Designing a minibinder against PemK

The surface that this binder covers on the growth inhibitor PemK, from Halomonas, is made of strands, their neighboring loops and part of a helix. It offers hydrophobic side chains to rest against, backbone groups available for hydrogen bonds, and charges of both signs.

The target sequence is: MTLEPGDIVLIPFPYTDLTSHKRRPVVLLGAPDERGDFLCLAITSRQQHTQAVALDPSHMQQGQLPKPSWVRTGKVYTLNESLVAKHFGRLTETALRQVHSDFCMRMGCRR

The starting binder, 67 residues long, is: MNPENYEPVVESITRKDSMNMYLVEFYIRRKSDPSGKPVKRSRFYYPFIQIGELEEQLEEYKVILLN

The two are predicted to dock like this:
Amino acid sequence: MTLEPGDIVLIPFPYTDLTSHKRRPVVLLGAPDERGDFLCLAITSRQQHTQAVALDPSHMQQGQLPKPSWVRTGKVYTLNESLVAKHFGRLTETALRQVHSDFCMRMGCRR
Amino acid sequence: MNPENYEPVVESITRKDSMNMYLVEFYIRRKSDPSGKPVKRSRFYYPFIQIGELEEQLEEYKVILLN
Repeated sequence: MTLEPGDIVLIPFPYTDLTSHKRRPVVLLGAPDERGDFLCLAITSRQQHTQAVALDPSHMQQGQLPKPSWVRTGKVYTLNESLVAKHFGRLTETALRQVHSDFCMRMGCRR
Repeated sequence: MNPENYEPVVESITRKDSMNMYLVEFYIRRKSDPSGKPVKRSRFYYPFIQIGELEEQLEEYKVILLN
């Protein structure tokens, strides 16, 4: 499977909130590089007050999130495609642009 | 694996101005054998404006990679 910006995948991820889940959805900000590394942001069902973009059904091009969710735009991760357990869905291009814009506003991107 | 028995060690930090990020390269070693063979090597991009949180981020990557 070829990963693209806006794809949502499940990866192993640390939890701090007592849930038993070992996997968390992340959304790709860019395609994997030649080493298979990609930039991504975590998606959580815990309500976020800052540094996040809320997701609703209109933001999903493919797949559905079963709970109200937020993309955490204040903390970026580099992960490898070999960690991907499952393809979960994809954001619409409009939603991805909103996520990217919020991320860049916080991180100081000039692109 | 028990993550408490391991620690991350930074090998290099490279400035990537075009991305407004550092490229951090690191490895994971056993606390009980710090001169032994590294368990894992990895790298990540890290925003310039968050450099004060680097230690916490390294711990998160350790847990992810040892899972």

At the outset, the binder's third strand pairs with the backbone of target T78, its helix lies across target Y77 and P14, and the loop between them meets target M107. Every structure and binding outcome here comes from prediction, and none has been measured. Each trial mutates the best design so far, which we call the parent.

1. Is Q50N/E56F/Q57N deleterious to binding? Yes, it is predicted to be severely so. In the parent, loop residue Q50 hydrogen bonds to the backbone of target G74 and rests on target M107. On the binder's helix, Q57 lies against target Y77, while E56 only grazes target K75. Asparagine keeps glutamine's amide but shortens its reach, which could break these contacts. The variant has no reliable bound structure, however, and we cannot separate that effect from the new phenylalanine's. We keep the starting design.

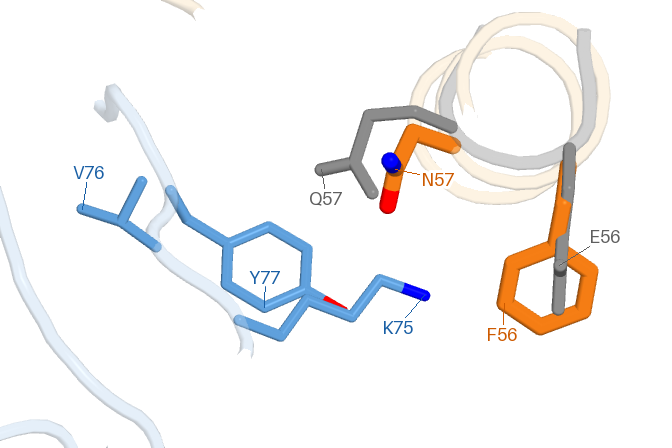
Binder mutations Q57N and E56F near target K75, V76 and Y77, with old side chains in gray, new ones in orange and target residues in blue. Throughout, dashed lines are the polar contacts of just the one model drawn; the discussion ignores those that don't recur across predictions.

2. Which direction does binding move with Q57L? Downward, the prediction says, so the parent stays. Leucine might seem a fair partner for the ring of target Y77, but the binder can no longer be placed with confidence. Since this mutation comes alone, we can infer that position 57 benefits from something glutamine offers, perhaps a polar tip at the proper distance.

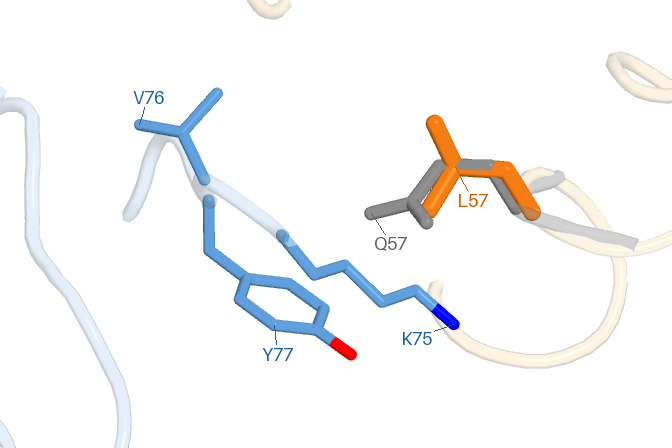
Binder mutation Q57L beside target K75, V76 and Y77.

3. Suppose we only have budget for variants that improve binding. Does Y45F/Q50Y/Y61T qualify? It doesn't; predicted binding falls steeply, and no dependable complex emerges. The parent's Y45, on the third strand, touches target L39 and bonds through its backbone to target T78, both of which phenylalanine could in principle do. The other mutations look more disruptive. Threonine removes the helix tyrosine that leans on target Y77 and bonds to the T78 backbone, and a ring at binder position 50 may crowd the target loop around G74.

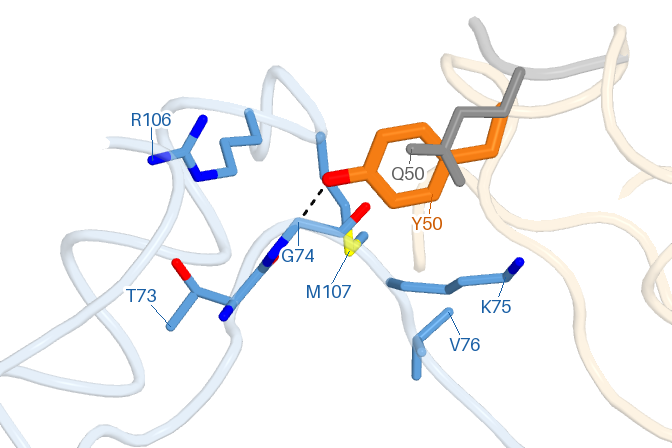
Binder mutation Q50Y with target T73 through V76, R106 and M107.

4. Is binding worse or better with E55D? Better, as modelled, and this variant becomes the parent. Position 55 is on the binder's helix, where neither glutamate nor the shorter aspartate keeps up any contact with the target. The charge is the same too, so the interface gives us no explanation for the gain.

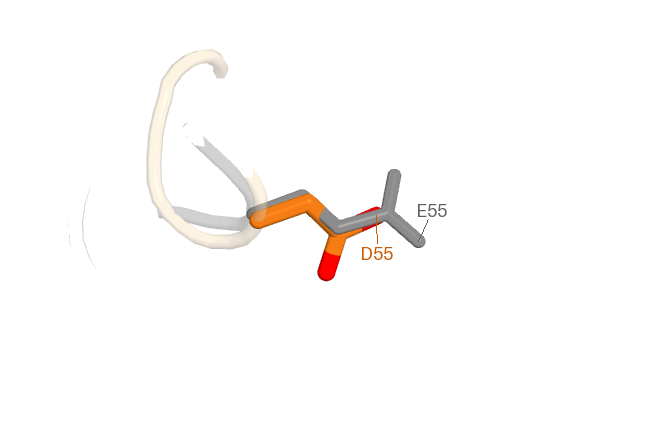
Mutation E55D on the binder's helix, with no target residue close enough to draw.

5. Would P47K/E60Y make the binder better? Probably not; it looks far worse in the prediction, with no trustworthy placement on the target. The parent's P47, on the third strand, nestles against target V76 and M107, a greasy setting for lysine's charge. On the helix, E60 forms a salt bridge with target K75 and both touches and hydrogen bonds to target Y77. Tyrosine cannot supply that charge pair. Either mutation could account for the loss, and neither is kept.

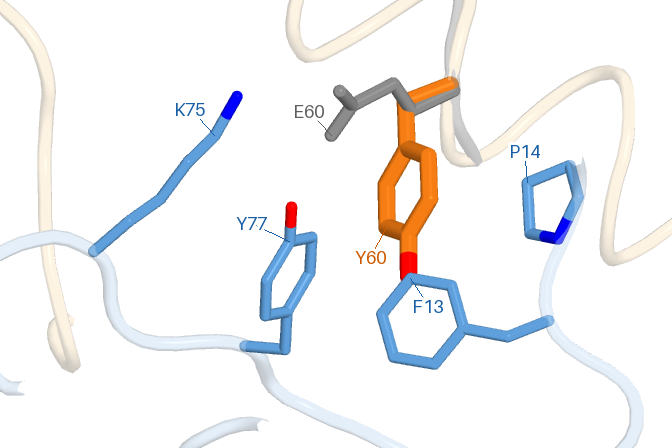
Binder mutation E60Y among target F13, P14, K75 and Y77.

6. Does Q50M/V63I harm binding? Yes, the computed harm is large, and the parent stands. Methionine lacks the amide with which binder Q50 bonds to the backbone of target G74. Isoleucine adds bulk on the helix, where V63 already fits against target P14 and L18. A lost hydrogen bond and crowding are both plausible, but the variant's position is too uncertain for us to choose between them.

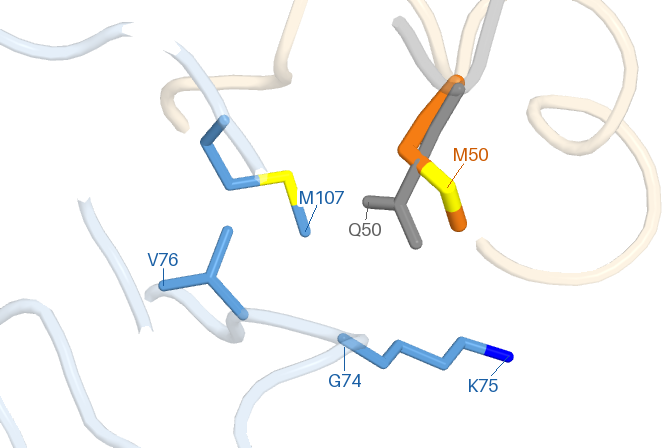
Binder mutation Q50M next to target G74, K75, V76 and M107.

7. Which way does binding go with K16D? Sharply downward in the prediction, so we discard it. K16, on the binder's first strand, has no lasting contact with the target, yet the variant finds no convincing way to dock. The contacts do not explain this. Aspartate reverses the charge and is generally a poor strand former, so the trouble may lie within the binder itself.

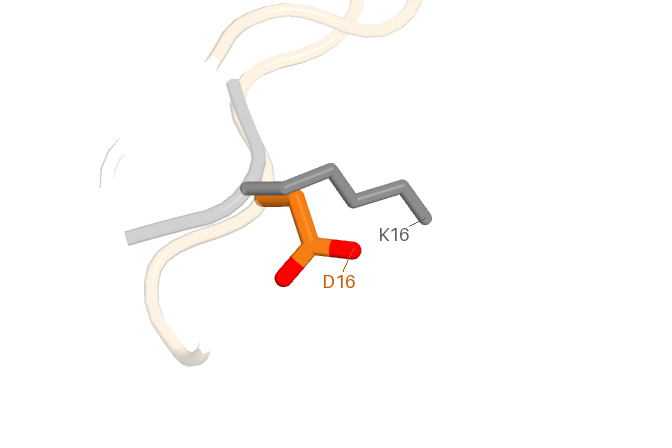
Mutation K16D on the binder's first strand, with no target residue in range.

8. If only improvements are worth paying for, does P3I/I64V make the cut? It doesn't; expected binding drops a long way. Loop position 3 stays clear of the target with either side chain. On the helix, I64 rests against target F13 and P14, whereas V64 meets target P12, L83 and A85, with the binder sitting differently. The smaller side chain may anchor the helix less well, though we cannot excuse P3I.

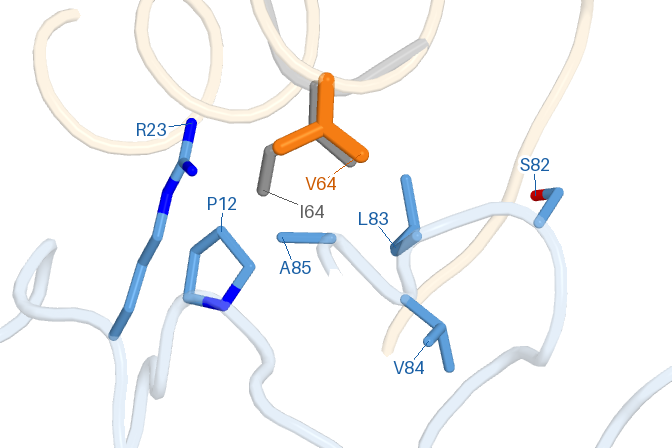
Binder mutation I64V with target P12, R23 and S82 through A85.

9. Is binding better or worse with L23E? Much worse, by prediction, and the parent is unchanged. L23 sits on the binder's second strand without a steady partner on the target, and with glutamate there the complex becomes uncertain. Trading a hydrophobic side chain for a charge might disturb this parent's sheet or its electrostatics, but no lost side-chain contact at this position tells us why.

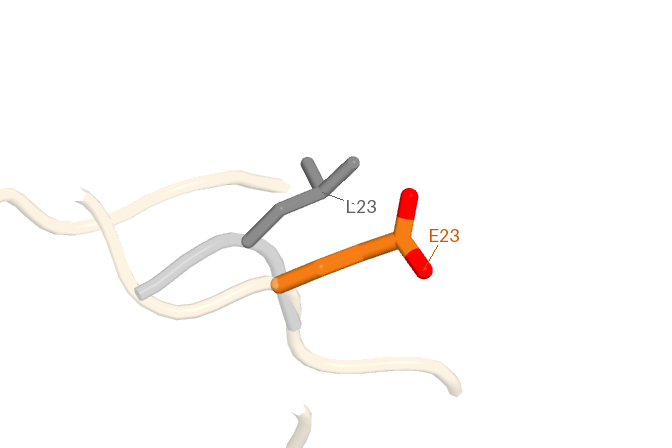
Mutation L23E on the binder's second strand, with no target residue near enough to show.

10. Would E4K/Y45F/Q57L improve the binder? Probably not; its modelled binding is far poorer, with no well-defined complex, and we drop it. E4 is a loop residue outside the interface, Y45 touches target L39, and Q57 touches target Y77. Q57L has already done damage alone, which makes it a reasonable suspect. Y45F has appeared only in company, so we cannot say whether its missing hydroxyl matters.

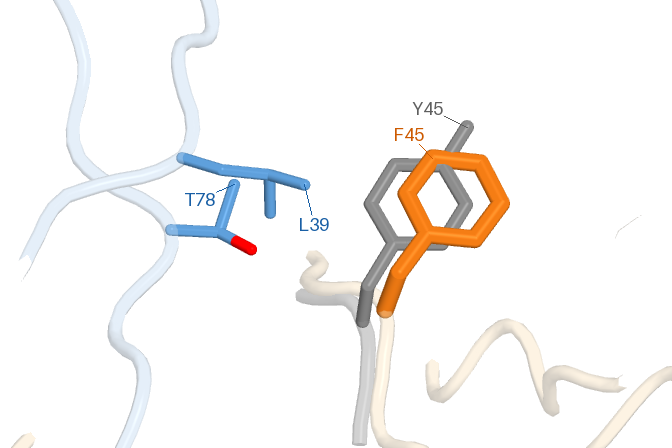
Binder mutation Y45F beside target L39 and T78.

11. Is I28L/I49K deleterious to binding? No; it is predicted to be highly advantageous, and both mutations join E55D in the parent. Position 28, on the second strand, makes no steady target contact before or after. In the loop, K49 rests on target M107 as isoleucine did, presumably using the hydrocarbon stem beneath its charge. Elsewhere, binder Q50 and Q57 now touch target K75, and Q57 gains a hydrogen bond to the backbone of target V76. This suggests a closer seating of loop and helix, though neither mutation can claim it alone.

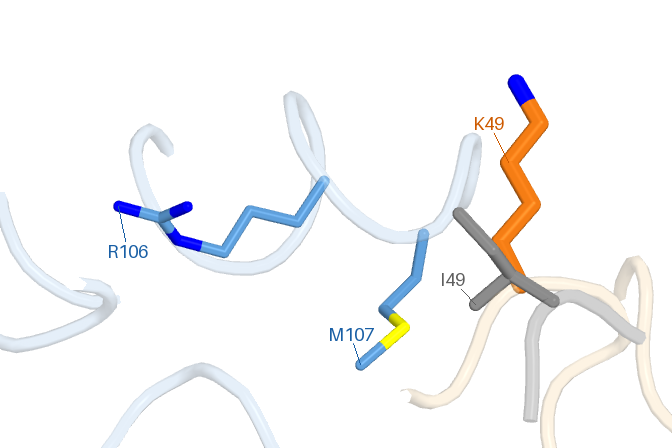
Binder mutation I49K near target R106 and M107.

12. Where does binding move with P3M/P47M? Far downward, as computed, so neither is carried forward. Position 3 again stays off the target. M47 keeps proline's partners, target V76 and M107, and also reaches G74, K75 and F103. Binder N20 and M21 pick up contacts with target M107, while K49 loses its own. A longer roll of contacts is evidently no guarantee: the compact, rigid proline may be holding the neighboring loop in a useful shape.

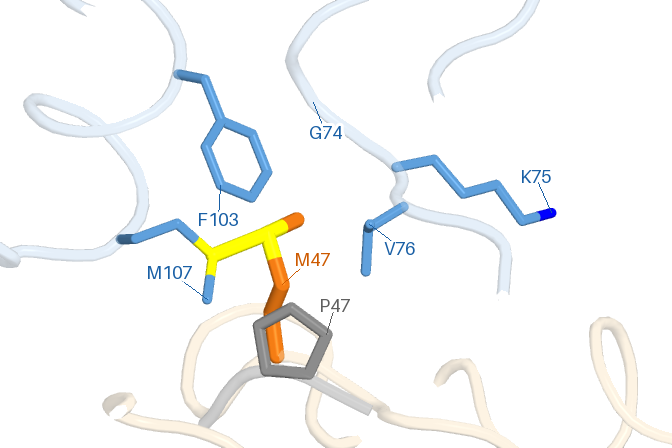
Binder mutation P47M among target G74, K75, V76, F103 and M107.

13. Our budget again covers only improvements. Does N2K/L23E/E53N qualify? It does; predicted binding goes up, and all three enter the parent. Neither the loop positions, 2 and 53, nor strand position 23 holds a target contact before or after. But binder E25 gains a salt bridge with target R35, and binder R43 recovers those it had at the start with target D33 and D37. Recall that L23E alone was very damaging in an earlier parent. Its companions may offset its negative charge, or the mutations of trial 11 may accommodate it. Its effect seems to depend on context.

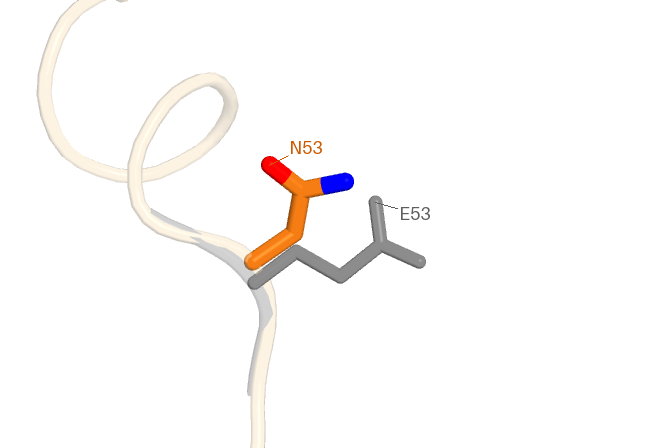
Mutation E53N in a binder loop, with no target residue close enough to appear.

14. Is binding worse or better with N20H/E60V/N67M? Worse by a wide margin in the model, so the parent stays. On the second strand, H20 preserves the bond to the backbone of target G108 and adds contact with C109. At the binder's tail, M67 settles against target P12 and H21, where asparagine only brushed P12. V60, however, gives up the salt bridge to target K75 and the hydrogen bond to Y77. The bonds from binder Q50 and Q57 to target V76 also vanish, as does the bridge from E25 to target R35. Losing glutamate 60 is the likeliest cause, although it is not isolated.

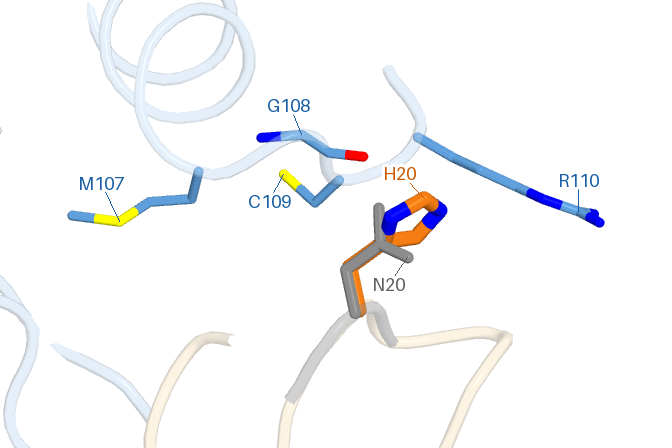
Binder mutation N20H alongside target M107, G108, C109 and R110.

15. Would F44T/K49Y/E60M make a better binder? Probably not; the prediction is much worse, and we set it aside. On the third strand, T44 hydrogen bonds to target T78, which phenylalanine hardly reached, and binder Y61 gains contact with target T78 and L79. Against that, Y49 only skims target R106 and M107, and M60 exchanges its polar bonds for hydrophobic contact with target F13, P14 and Y77. Binder Q57 also leaves target K75. Added packing apparently cannot repay these losses.

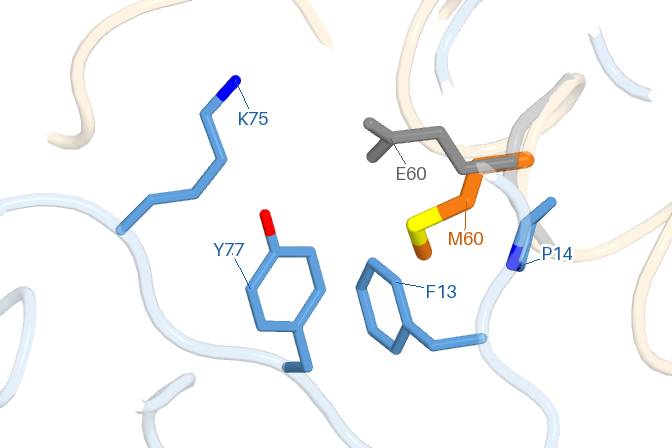
Binder mutation E60M with target F13, P14, K75 and Y77.

16. Is M19P/N20S/E60N detrimental to binding? Yes, strongly so in the prediction, which yields no reliable bound arrangement, and we keep the parent. Loop residue M19 scarcely meets target L39, but proline could constrain the backbone beside binder N20, and serine there may fall short of target G108. Asparagine at 60 is polar yet uncharged, so it cannot form the salt bridge to target K75. Every replacement of E60 has fared badly, though always alongside other mutations.

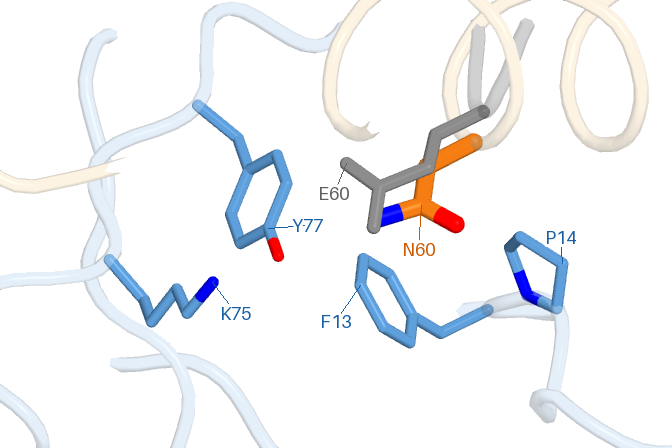
Binder mutation E60N near target F13, P14, K75 and Y77.

The best design is the parent from trial 13, which carries N2K/L23E/I28L/I49K/E53N/E55D. It is predicted to bind far better than the starting design, with a confidently modelled interface.

Its sequence is: MKPENYEPVVESITRKDSMNMYEVEFYLRRKSDPSGKPVKRSRFYYPFKQIGNLDEQLEEYKVILLN

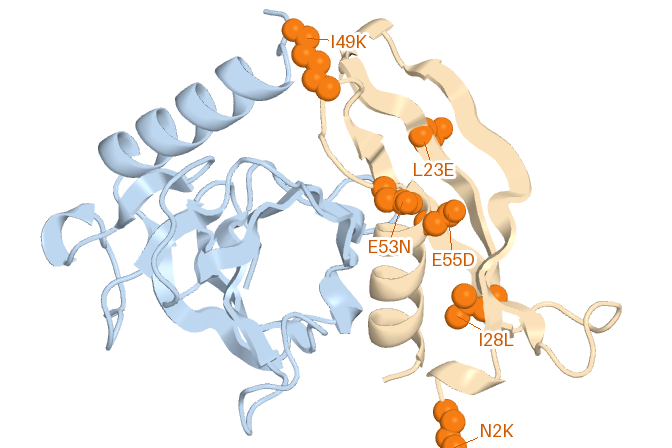
The whole final complex, with the target in pale blue, the binder in pale orange and side chains that differ from the start as orange spheres.

So what does this target want? Around target K75 through T78, the predictions favor long side chains that both pack and make polar bonds. Binder glutamines 50 and 57 reach the V76 backbone, glutamate 60 pairs with K75 and Y77, and tyrosine 61 lies on Y77 while bonding to the T78 backbone.

On the hydrophobic patches, they favor binder P47 against target V76 and M107, the stem of K49 on M107, M21 on F103, and a ring at 45 on L39. Branched residues finish the binder's helix, V63 on target P14 and I64 on target F13 and L83. Further polar ties come from binder N20 to target G108, R43 to target D33 and D37, and E25 to target R35.

The predictions argue against leucine at 57 and aspartate at 16 and, less directly, against removing the charge at 60, replacing the amide at 50, enlarging 47 or shrinking 64. They favor preserving this interface while exploring the positions around it, judging each mutation in the parent that will carry it.